# Reading a helical minibinder against an AraC effector-binding domain, one design at a time

The target is the AraC effector-binding domain-containing protein from Bacteroidota.

Target sequence: MIAKTEIADQNQFFIAGISVRTTNKNGQSAKDIGELWTRFMDENLVEQITDRLSDDTYCAYFDYETDDRGPYTAIFGCKVESLGKIPVGFTGAAIPAGTYKIYYLSGEFPATIGEGWKEIWASDVKRKFTADYDFYEANPKSFEETEARIYVGI

Starting minibinder sequence: MSQMEKIFEMIKRVRRQFRKRGLYEAMEILAMFGLMLRMSSNYERSAKILKRALKFVKKEQEETGLDMSELIELLEEAIKEYEERIKQ

Predicted complex (target, then binder):
């Protein structure tokens, strides 16, 4: 469930991780993004991003050809200070500065991410399709606080 | 093999079954639980993650008919052990 929203400007930041070019058509993105999560877990990829700024993770969606009905790139990884030290086998992405609508999620994580996106898709939010991302806090101070947020470029 | 390593291996096996059935959303959610457990730094948080994973796995077994009883047992055992350690 979405507990609250706010609109805020975000600075550009960088992600080092693994990526896939995908589409929402025919369930392809669920398969491709699921494989990214699987690799991160099975291969312990967070440990291999040695210049990460924190253990928090991001799943970012960018390079939209048109909108969420066309091709886009998904990257799963950690925030880094620059793209200068991307490990072999990883990719980097610059997530653009801009105005984002931030959706703070509550409920049984991780299932709340999918429910949050369903609400966003059913809403009238005017998306820019420059970038959107999920944020996953690795070690939140309290379990009563939201552990995940969705950022939608507007 | 440690208790948590057994859970990670069993998660891999269950995800393979989800993949074969085209249950990609369930596969992703189970991988999310696995990653959350790898990144957890304390027993209280780990126990909460395990309890949510257990609830999810039981629901998926009921809905899909896939036999996940071995993973359920491992999760239940881990929850009990972690709760004991929290109390010490």
């Amino acid at each position: 469930m979405i507990a609250k929203t706010e609109i805020a400007d975000q600075n550009q930041f960088f992600i080092a991780g693994i990526s896939v070019r995908t589409t929402n058509k025919n369930g392809q993105s669920a398969k491709d993004i699921g494989e990214l999560w699987t690799r991160f877990m099975d291969e312990n990829l967070v440990e291999q991003i040695t210049d990460r700024l924190s253990d928090d993770t991001y799943c970012a969606y960018f390079d939209y050809e048109t909108d969420d009905r066309g091709p886009y790139t998904a990257i799963f990884g950690c925030k880094v200070e620059s793209l200068g030290k991307i490990p072999v086998g990883f990719t980097g992405a610059a997530i653009p500065a801009g105005t984002y609508k931030i959706y703070y999620l509550s409920g049984e994580f991780p299932a709340t991410i999918g429910e949050g996106w369903k609400e966003i898709w059913a809403s009238d939010v005017k998306r820019k399709f420059t970038a959107d991302y999920d944020f996953y806090e690795a070690n939140p101070k309290s379990f009563e606080e939201t552990e995940a947020r969705i950022y939608v470029g507007i | 093999m440690s208790q948590m390593e057994k859970i990670f291996e069993m998660i891999k096996r269950v995800r393979r079954q989800f993949r074969k059935r085209g249950l990609y959303e369930a596969m992703e959610i189970l991988a999310m639980f696995g990653l959350m457990l790898r990144m957890s730094s304390n027993y209280e948080r780990s126990a909460k993650i395990l309890k949510r994973a257990l609830k999810f796995v039981k629901k998926e077994q009921e809905e899909t008919g896939l036999d996940m009883s071995e993973l359920i047992e491992l999760l239940e055992e881990a929850i009990k052990e972690y709760e004991e350690r929290i109390k010490q």

Everything said here about structure or binding, including whether a design got better or worse, was computed by a model; none of it was measured in a laboratory.

## Helix 2 against the target's Ala30–Trp37 helix

The first design made three replacements in the starting minibinder: methionine in place of Tyr24, glutamine in place of Met27 and isoleucine in place of Ser40. On helix 2, Tyr24 had rested against the target's Ala30 and Lys31, and Met27 against its Gly34. Ser40, in the loop after that helix, had no steady contact. Predicted affinity decreased, so the starting design remained the parent. The model did not settle on a reliable pose, so the new contacts are unknown. Losing an aromatic ring at 24 and a nonpolar side chain at 27 may both have hurt, but the replacements were not separated.

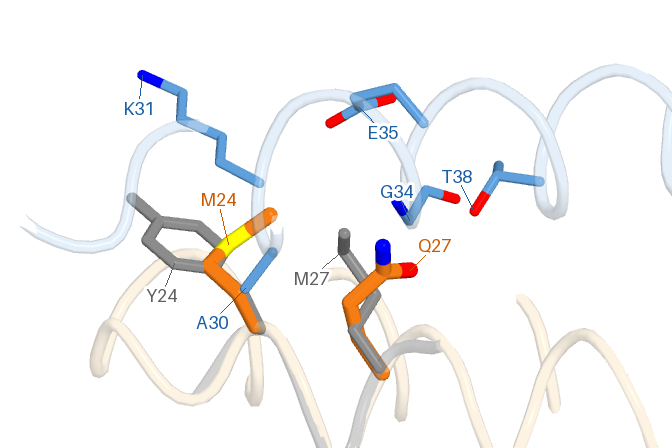
Close-up of methionine in place of Tyr24 and glutamine in place of Met27, laid onto the earlier design's pose, with old side chains gray, new ones orange and the target's Ala30, Lys31, Gly34, Glu35 and Thr38 blue. Only one of the repeated predictions is pictured each time, with dashes for its possible hydrogen bonds; the discussion ignores those that don't recur across predictions.

The next design spread its replacements over all three helices: asparagine in place of Arg15, alanine in place of Tyr24 and leucine in place of Arg45. Arg15 had hydrogen-bonded to the target's Thr38 and formed a salt bridge with Asp42. Tyr24 covered Ala30 and Lys31. Arg45 reached the backbone of Ala138, lay against Pro140 and Phe143, and paired with Glu147. The modelled interaction became far weaker, and the parent was kept. With no dependable pose and three sets of contacts disturbed at once, the loss cannot be assigned to any one of them.

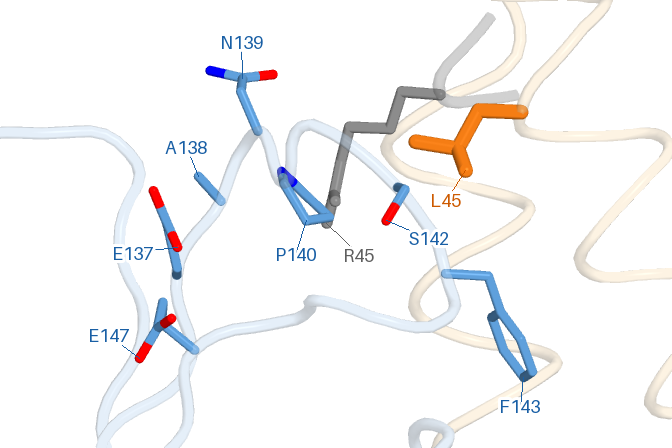
Close-up of leucine in place of Arg45, with the target's Glu137, Ala138, Asn139, Pro140, Ser142, Phe143 and Glu147.

A single replacement followed: aspartate in place of Glu28 on helix 2. The glutamate had packed against the target's Gly34 and Trp37 and hydrogen-bonded to Trp37. The change was expected to reduce affinity, and the parent stayed in place. No trustworthy pose came out for the aspartate. Since the charge is the same and the side chain is shorter, reduced reach is the likeliest explanation.

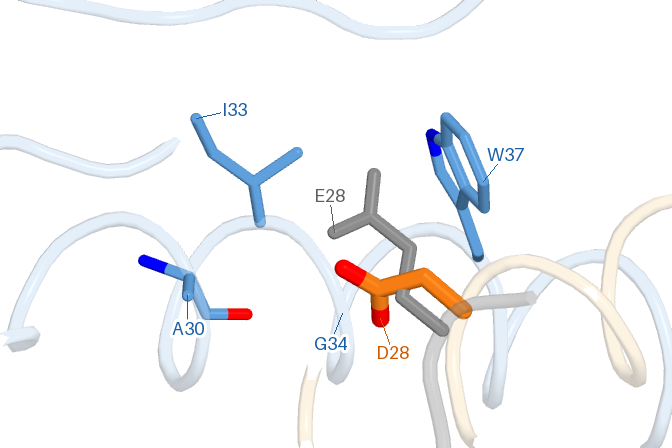
Close-up of aspartate in place of Glu28, with the target's Ala30, Ile33, Gly34 and Trp37.

## The Glu108 end of helix 3

Still working from the starting design, isoleucine went in place of Arg52 on helix 3. The arginine had only grazed the target's Glu108 and Phe109. Predicted affinity increased, and this design became the parent. Ile52 now packed against Glu108, while the binder's Met27 picked up a contact with Glu35. A compact, uncharged side chain may simply suit this spot better than a long, charged one.

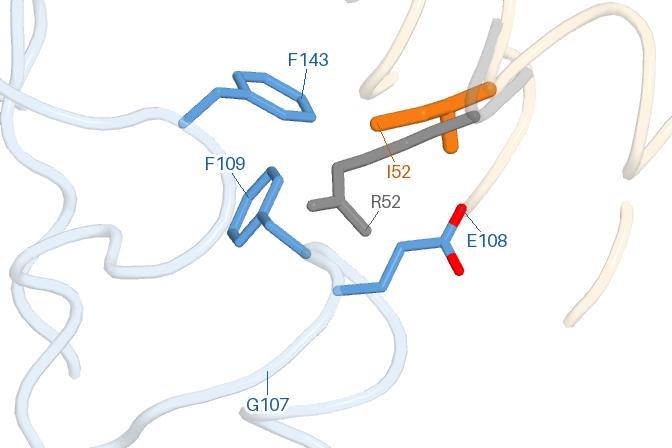
Close-up of isoleucine in place of Arg52, with the target's Gly107, Glu108, Phe109 and Phe143.

Asparagine was then tried in place of Ile52, which had been packing against the target's Glu108. Predicted affinity was about unchanged, so the isoleucine parent was retained. Asn52 made only slight contact with Glu108 and Phe109, but the binder's Lys55 now packed on Glu108. Elsewhere, Leu35 gained Met41, Met27 lost Glu35 and Glu28 lost its hydrogen bond to Trp37. The similar result suggests that packing by residue 52 is not essential.

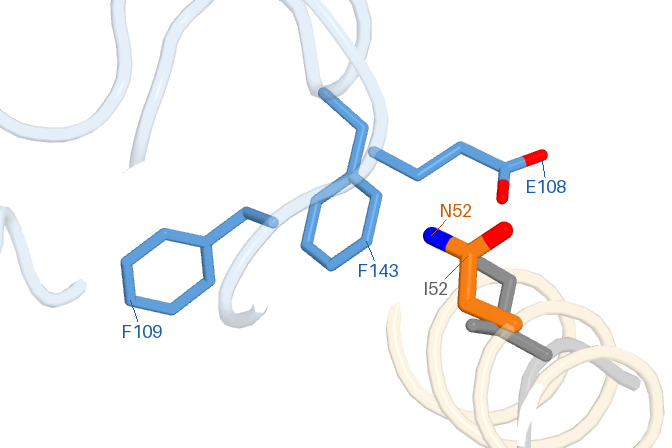
Close-up of asparagine in place of Ile52, with the target's Glu108, Phe109 and Phe143.

The following design combined threonine in place of Arg19, leucine in place of Tyr24 and methionine in place of Ile52. Arg19, on helix 1, had formed a salt bridge with the target's Glu35; Tyr24 had covered Ala30 and Lys31; Ile52 had packed on Glu108. The design was expected to bind much more weakly, and the parent did not change. The new pose was too uncertain to read. Threonine cannot carry the positive charge that paired with Glu35, which may have contributed, though the three effects remain entangled.

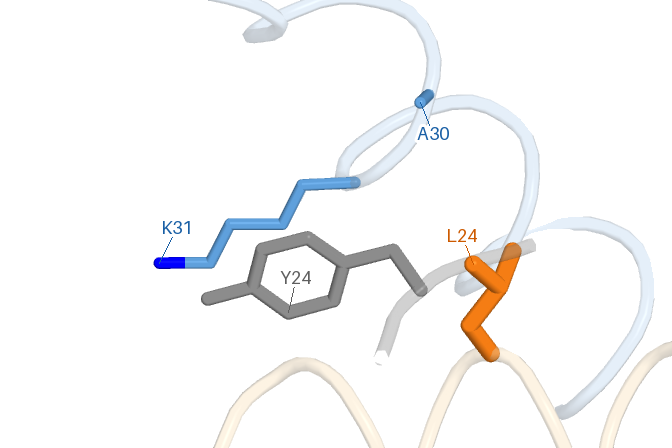
Close-up of leucine in place of Tyr24, laid onto the earlier design's pose, with the target's Ala30 and Lys31.

## The centre of helix 2 and the Asn139 loop

Another triple change put glutamine in place of Met32, arginine in place of Ser41 and tyrosine in place of Arg45. Met32 had packed on the target's Trp37 and Pro110. Ser41 had hydrogen-bonded to Asn139, and Arg45 had contacted the backbone of Ala138 as well as Pro140 and Phe143. The modelled interaction grew far stronger, making this the new parent. Gln32 kept both of its neighbours. Arg41 formed a salt bridge with Glu47, packed on Asn139 and hydrogen-bonded to it through its own backbone. Tyr45 lay against Asn139, Pro140 and Phe143. The binder's Met39 also gained a backbone hydrogen bond to Asn139, while Ile29 lost Pro110. The new charge pair and aromatic packing plausibly helped, but their shares are unknown.

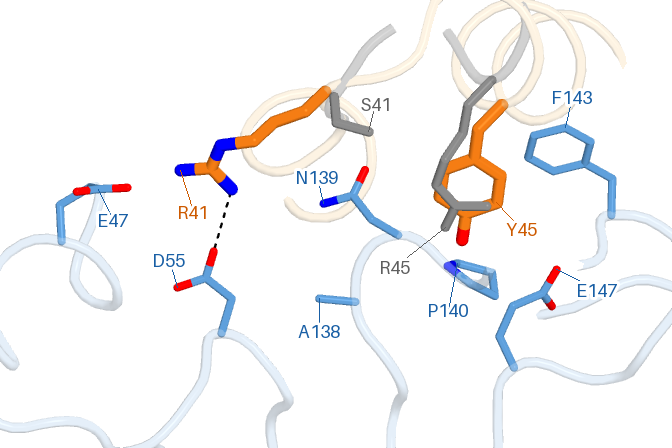
Close-up of tyrosine in place of Arg45 and arginine in place of Ser41, with the target's Glu47, Asp55, Ala138, Asn139, Pro140, Phe143 and Glu147.

From that parent, leucine replaced Met27, methionine replaced Ala31 and leucine replaced Gln32, all on helix 2. Met27 had touched the target's Gly34 and Glu35, Ala31 had sat against Trp37, and Gln32 had met Trp37 and Pro110. Predicted affinity dropped sharply, and the parent was kept. Leu27 lost steady contact, Met31 added Met41, and Leu32 added Tyr136. On helix 1, however, Phe8 and Ile11 lost Met41 and Arg15 lost its packing on Thr38. That loosening of helix 1 is a reasonable suspect, although no single replacement can be blamed.

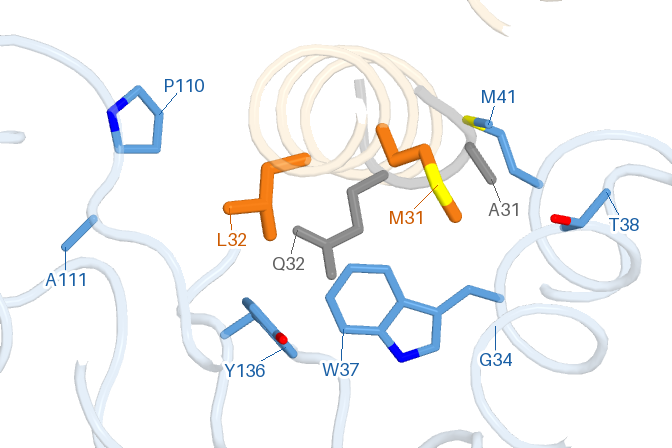
Close-up of leucine in place of Gln32 and methionine in place of Ala31, with the target's Gly34, Trp37, Thr38, Met41, Pro110, Ala111 and Tyr136.

Position 32 was next changed alone, with phenylalanine in place of the Gln32 that packed on the target's Trp37 and Pro110. This too was expected to reduce affinity greatly, so glutamine stayed. Phe32 actually touched more of the target, adding Phe109 and Tyr136. Meanwhile Tyr24 lost Ala30, and Met27 lost Gly34 and Glu35. The bulky ring may have gained its own contacts at the expense of its neighbours'.

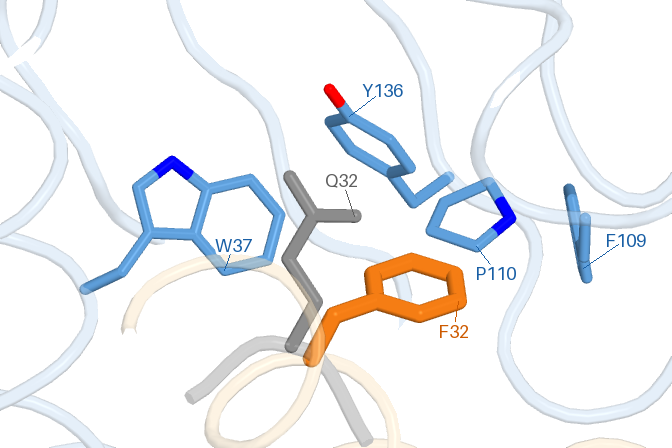
Close-up of phenylalanine in place of Gln32, with the target's Trp37, Phe109, Pro110 and Tyr136.

## From Phe109 across to Thr38 and Asp42

Further along helix 2, leucine was placed at Met36, whose side chain packed on the target's Phe109. The modelled interaction got weaker, and the parent was unchanged. Leu36 still packed on Phe109; the binder's Arg38 exchanged packing on Met41 for packing on Asn44. These small differences do not explain the decline.

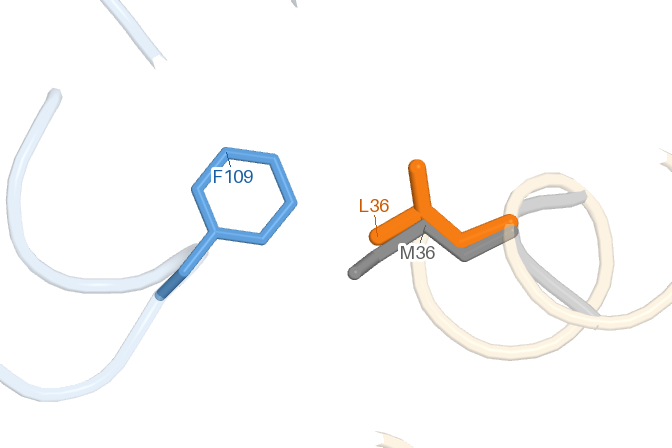
Close-up of leucine in place of Met36, with the target's Phe109.

On helix 1, leucine then took the place of Arg15, which had hydrogen-bonded to the target's Thr38, packed on it and paired with Asp42. Predicted affinity increased, and the leucine design became the parent. Leu15 made only faint contact with Thr38, Met41 and Asp42. Arg19 gained packing on Glu35 and Arg38 gained Asn44, while Leu35 lost Met41. Since a hydrogen bond and a salt bridge disappeared, the contacts do not readily account for the gain.

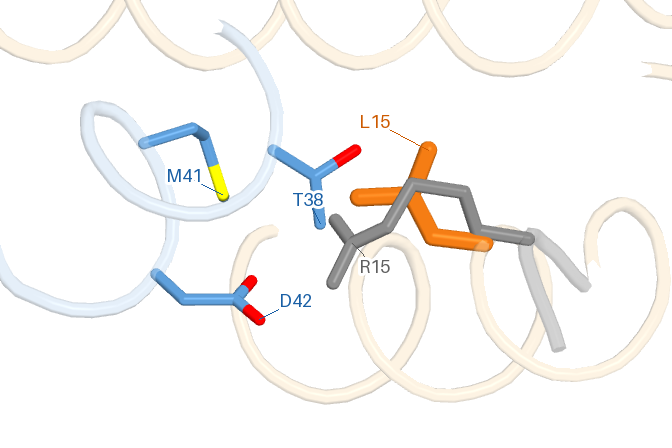
Close-up of leucine in place of Arg15, with the target's Thr38, Met41 and Asp42.

## The Pro110 patch, the Val46–Asp55 contact and Met41

Three replacements were now made together: leucine in place of Phe33, glutamine in place of Met39 and methionine in place of Leu66. Phe33 had packed on the target's Pro110. Met39 had packed on Val46 and Asp55, with a backbone hydrogen bond to Asn139. Leu66, in a loop, had no steady contact. The result was a large predicted loss of affinity, and the parent stood. The pose was not reliable enough to show what replaced those contacts or which change mattered most.

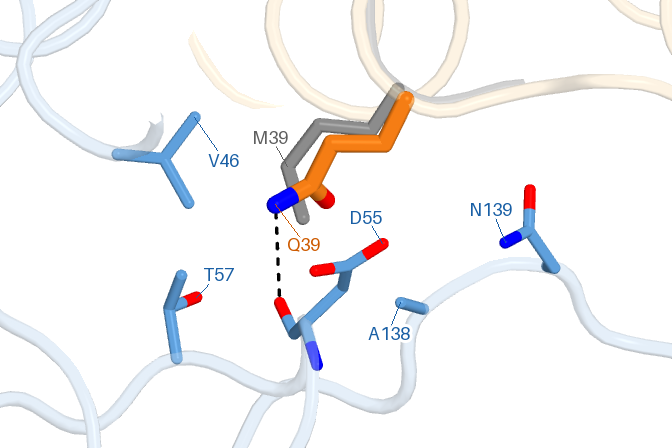
Close-up of glutamine in place of Met39, with the target's Val46, Asp55, Thr57, Ala138 and Asn139.

Leucine in place of Phe33 was also tested by itself, removing the aromatic side chain from the target's Pro110. The modelled interaction again became far weaker, and phenylalanine was retained. No firm pose was available. Because leucine is also nonpolar, the missing ring is the likelier problem.

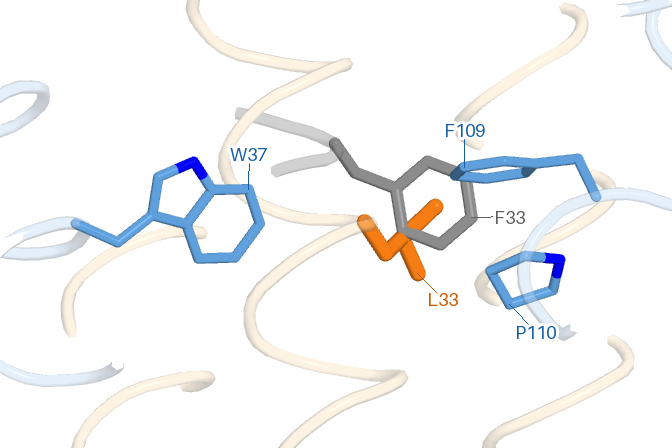
Close-up of leucine in place of Phe33, with the target's Trp37, Phe109 and Pro110.

Nearby on helix 2, aspartate replaced Ile29, which had only brushed the target's Pro110. Despite that modest contact, affinity was predicted to fall steeply, and the parent was left alone. The aspartate's position could not be modelled with confidence. Putting a negative charge where a nonpolar side chain had been is a plausible cause.

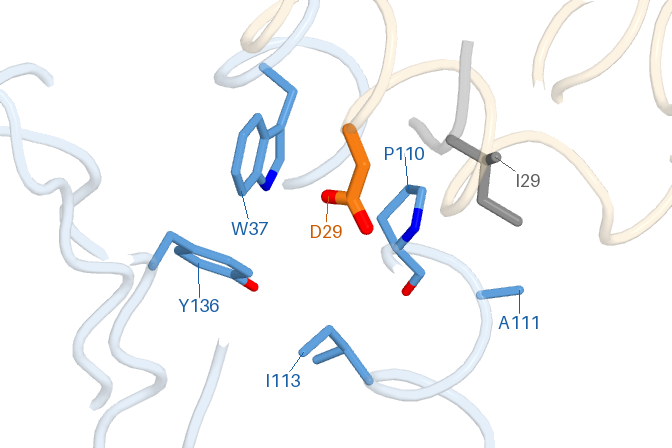
Close-up of aspartate in place of Ile29, laid onto the earlier design's pose, with the target's Trp37, Pro110, Ala111, Ile113 and Tyr136.

Attention moved to helix 1, with leucine in place of Phe8, which packed on the target's Met41. This replacement was expected to reduce affinity severely, so Phe8 remained in the parent. Its new contacts could not be resolved. Leucine is smaller and lacks the ring, so it may cover Met41 less well.

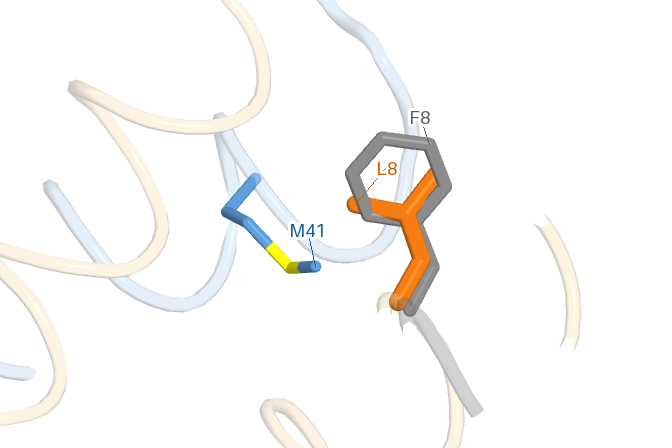
Close-up of leucine in place of Phe8, with the target's Met41, the variant laid onto the earlier design's pose.

Helix 2 then received histidine in place of Gln32, arginine in place of Phe33 and leucine in place of Met39. These residues had covered the target's Trp37 and Pro110, Pro110 alone, and Val46 with Asp55, respectively; Met39 also made its backbone hydrogen bond to Asn139. Predicted binding weakened dramatically, and the parent persisted. Again the pose was unclear. Swapping the aromatic Phe33 for a charged side chain probably contributed, but the other two changes cannot be cleared.

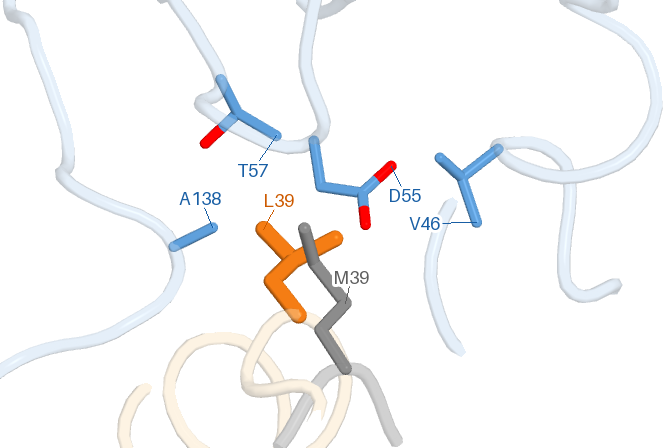
Close-up of leucine in place of Met39, with the target's Val46, Asp55, Thr57 and Ala138.

## The loop beside Asn139

Alanine was placed at Ser40, a loop residue that only skimmed the target's Asn139. Predicted affinity stayed about the same, and the parent kept its serine. Ala40 made the same slight contact, which suggests that the serine hydroxyl matters little here.

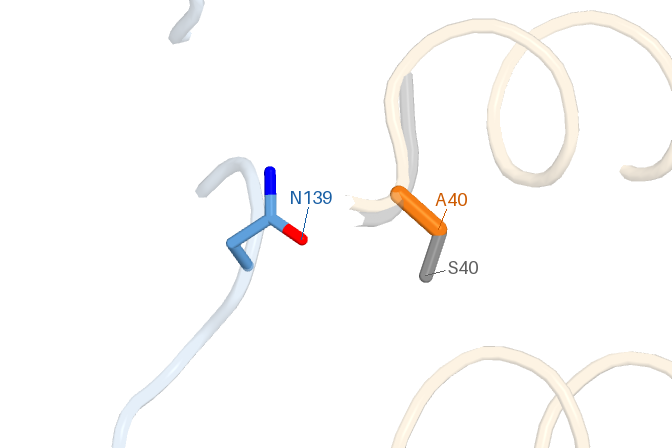
Close-up of alanine in place of Ser40, with the target's Asn139.

The best design overall was therefore the parent with Leu15, Gln32, Arg41, Tyr45 and Ile52, whose predicted affinity was far above that of the starting minibinder.

Final minibinder sequence: MSQMEKIFEMIKRVLRQFRKRGLYEAMEILAQFGLMLRMSRNYEYSAKILKIALKFVKKEQEETGLDMSELIELLEEAIKEYEERIKQ

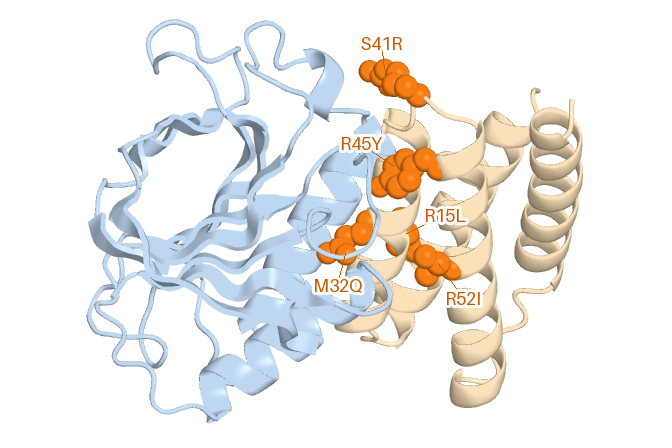
The whole final complex, with the target pale blue, the binder pale orange and the side chains that differ from the start shown as orange spheres.

## What this target wants from a binder

The predictions favor aromatic side chains at two anchors: Phe8 against the target's Met41 and Phe33 against its Pro110. Leucine alone was costly at either. Tyr24, over Ala30 and Lys31, also looks worth keeping, but it was only ever changed alongside other residues.

Along the centre of helix 2, fit seems to count for more than contact number. Gln32 beside Trp37 and Pro110 is favored over phenylalanine, while the evidence against leucine and histidine comes from combined changes. Keep Glu28 rather than aspartate, Met36 rather than leucine, and avoid aspartate at Ile29. Met27, Ala31 and Met39 are best left alone for now, since their changes were never isolated.

Around the Asn139 loop, Arg41 offers a positive charge to nearby acidic residues, and Tyr45 packs on Asn139, Pro140 and Phe143. They arrived together with Gln32, so their separate values remain open. Ser40 tolerates alanine.

At the edges, a salt bridge is not automatically an advantage: Leu15 was favored over an arginine that made one. Arg19 still pairs with Glu35, but its importance was not tested alone. Near Glu108, isoleucine at 52 is favored over arginine, and asparagine performs about as well, so a compact uncharged residue is the safer choice there.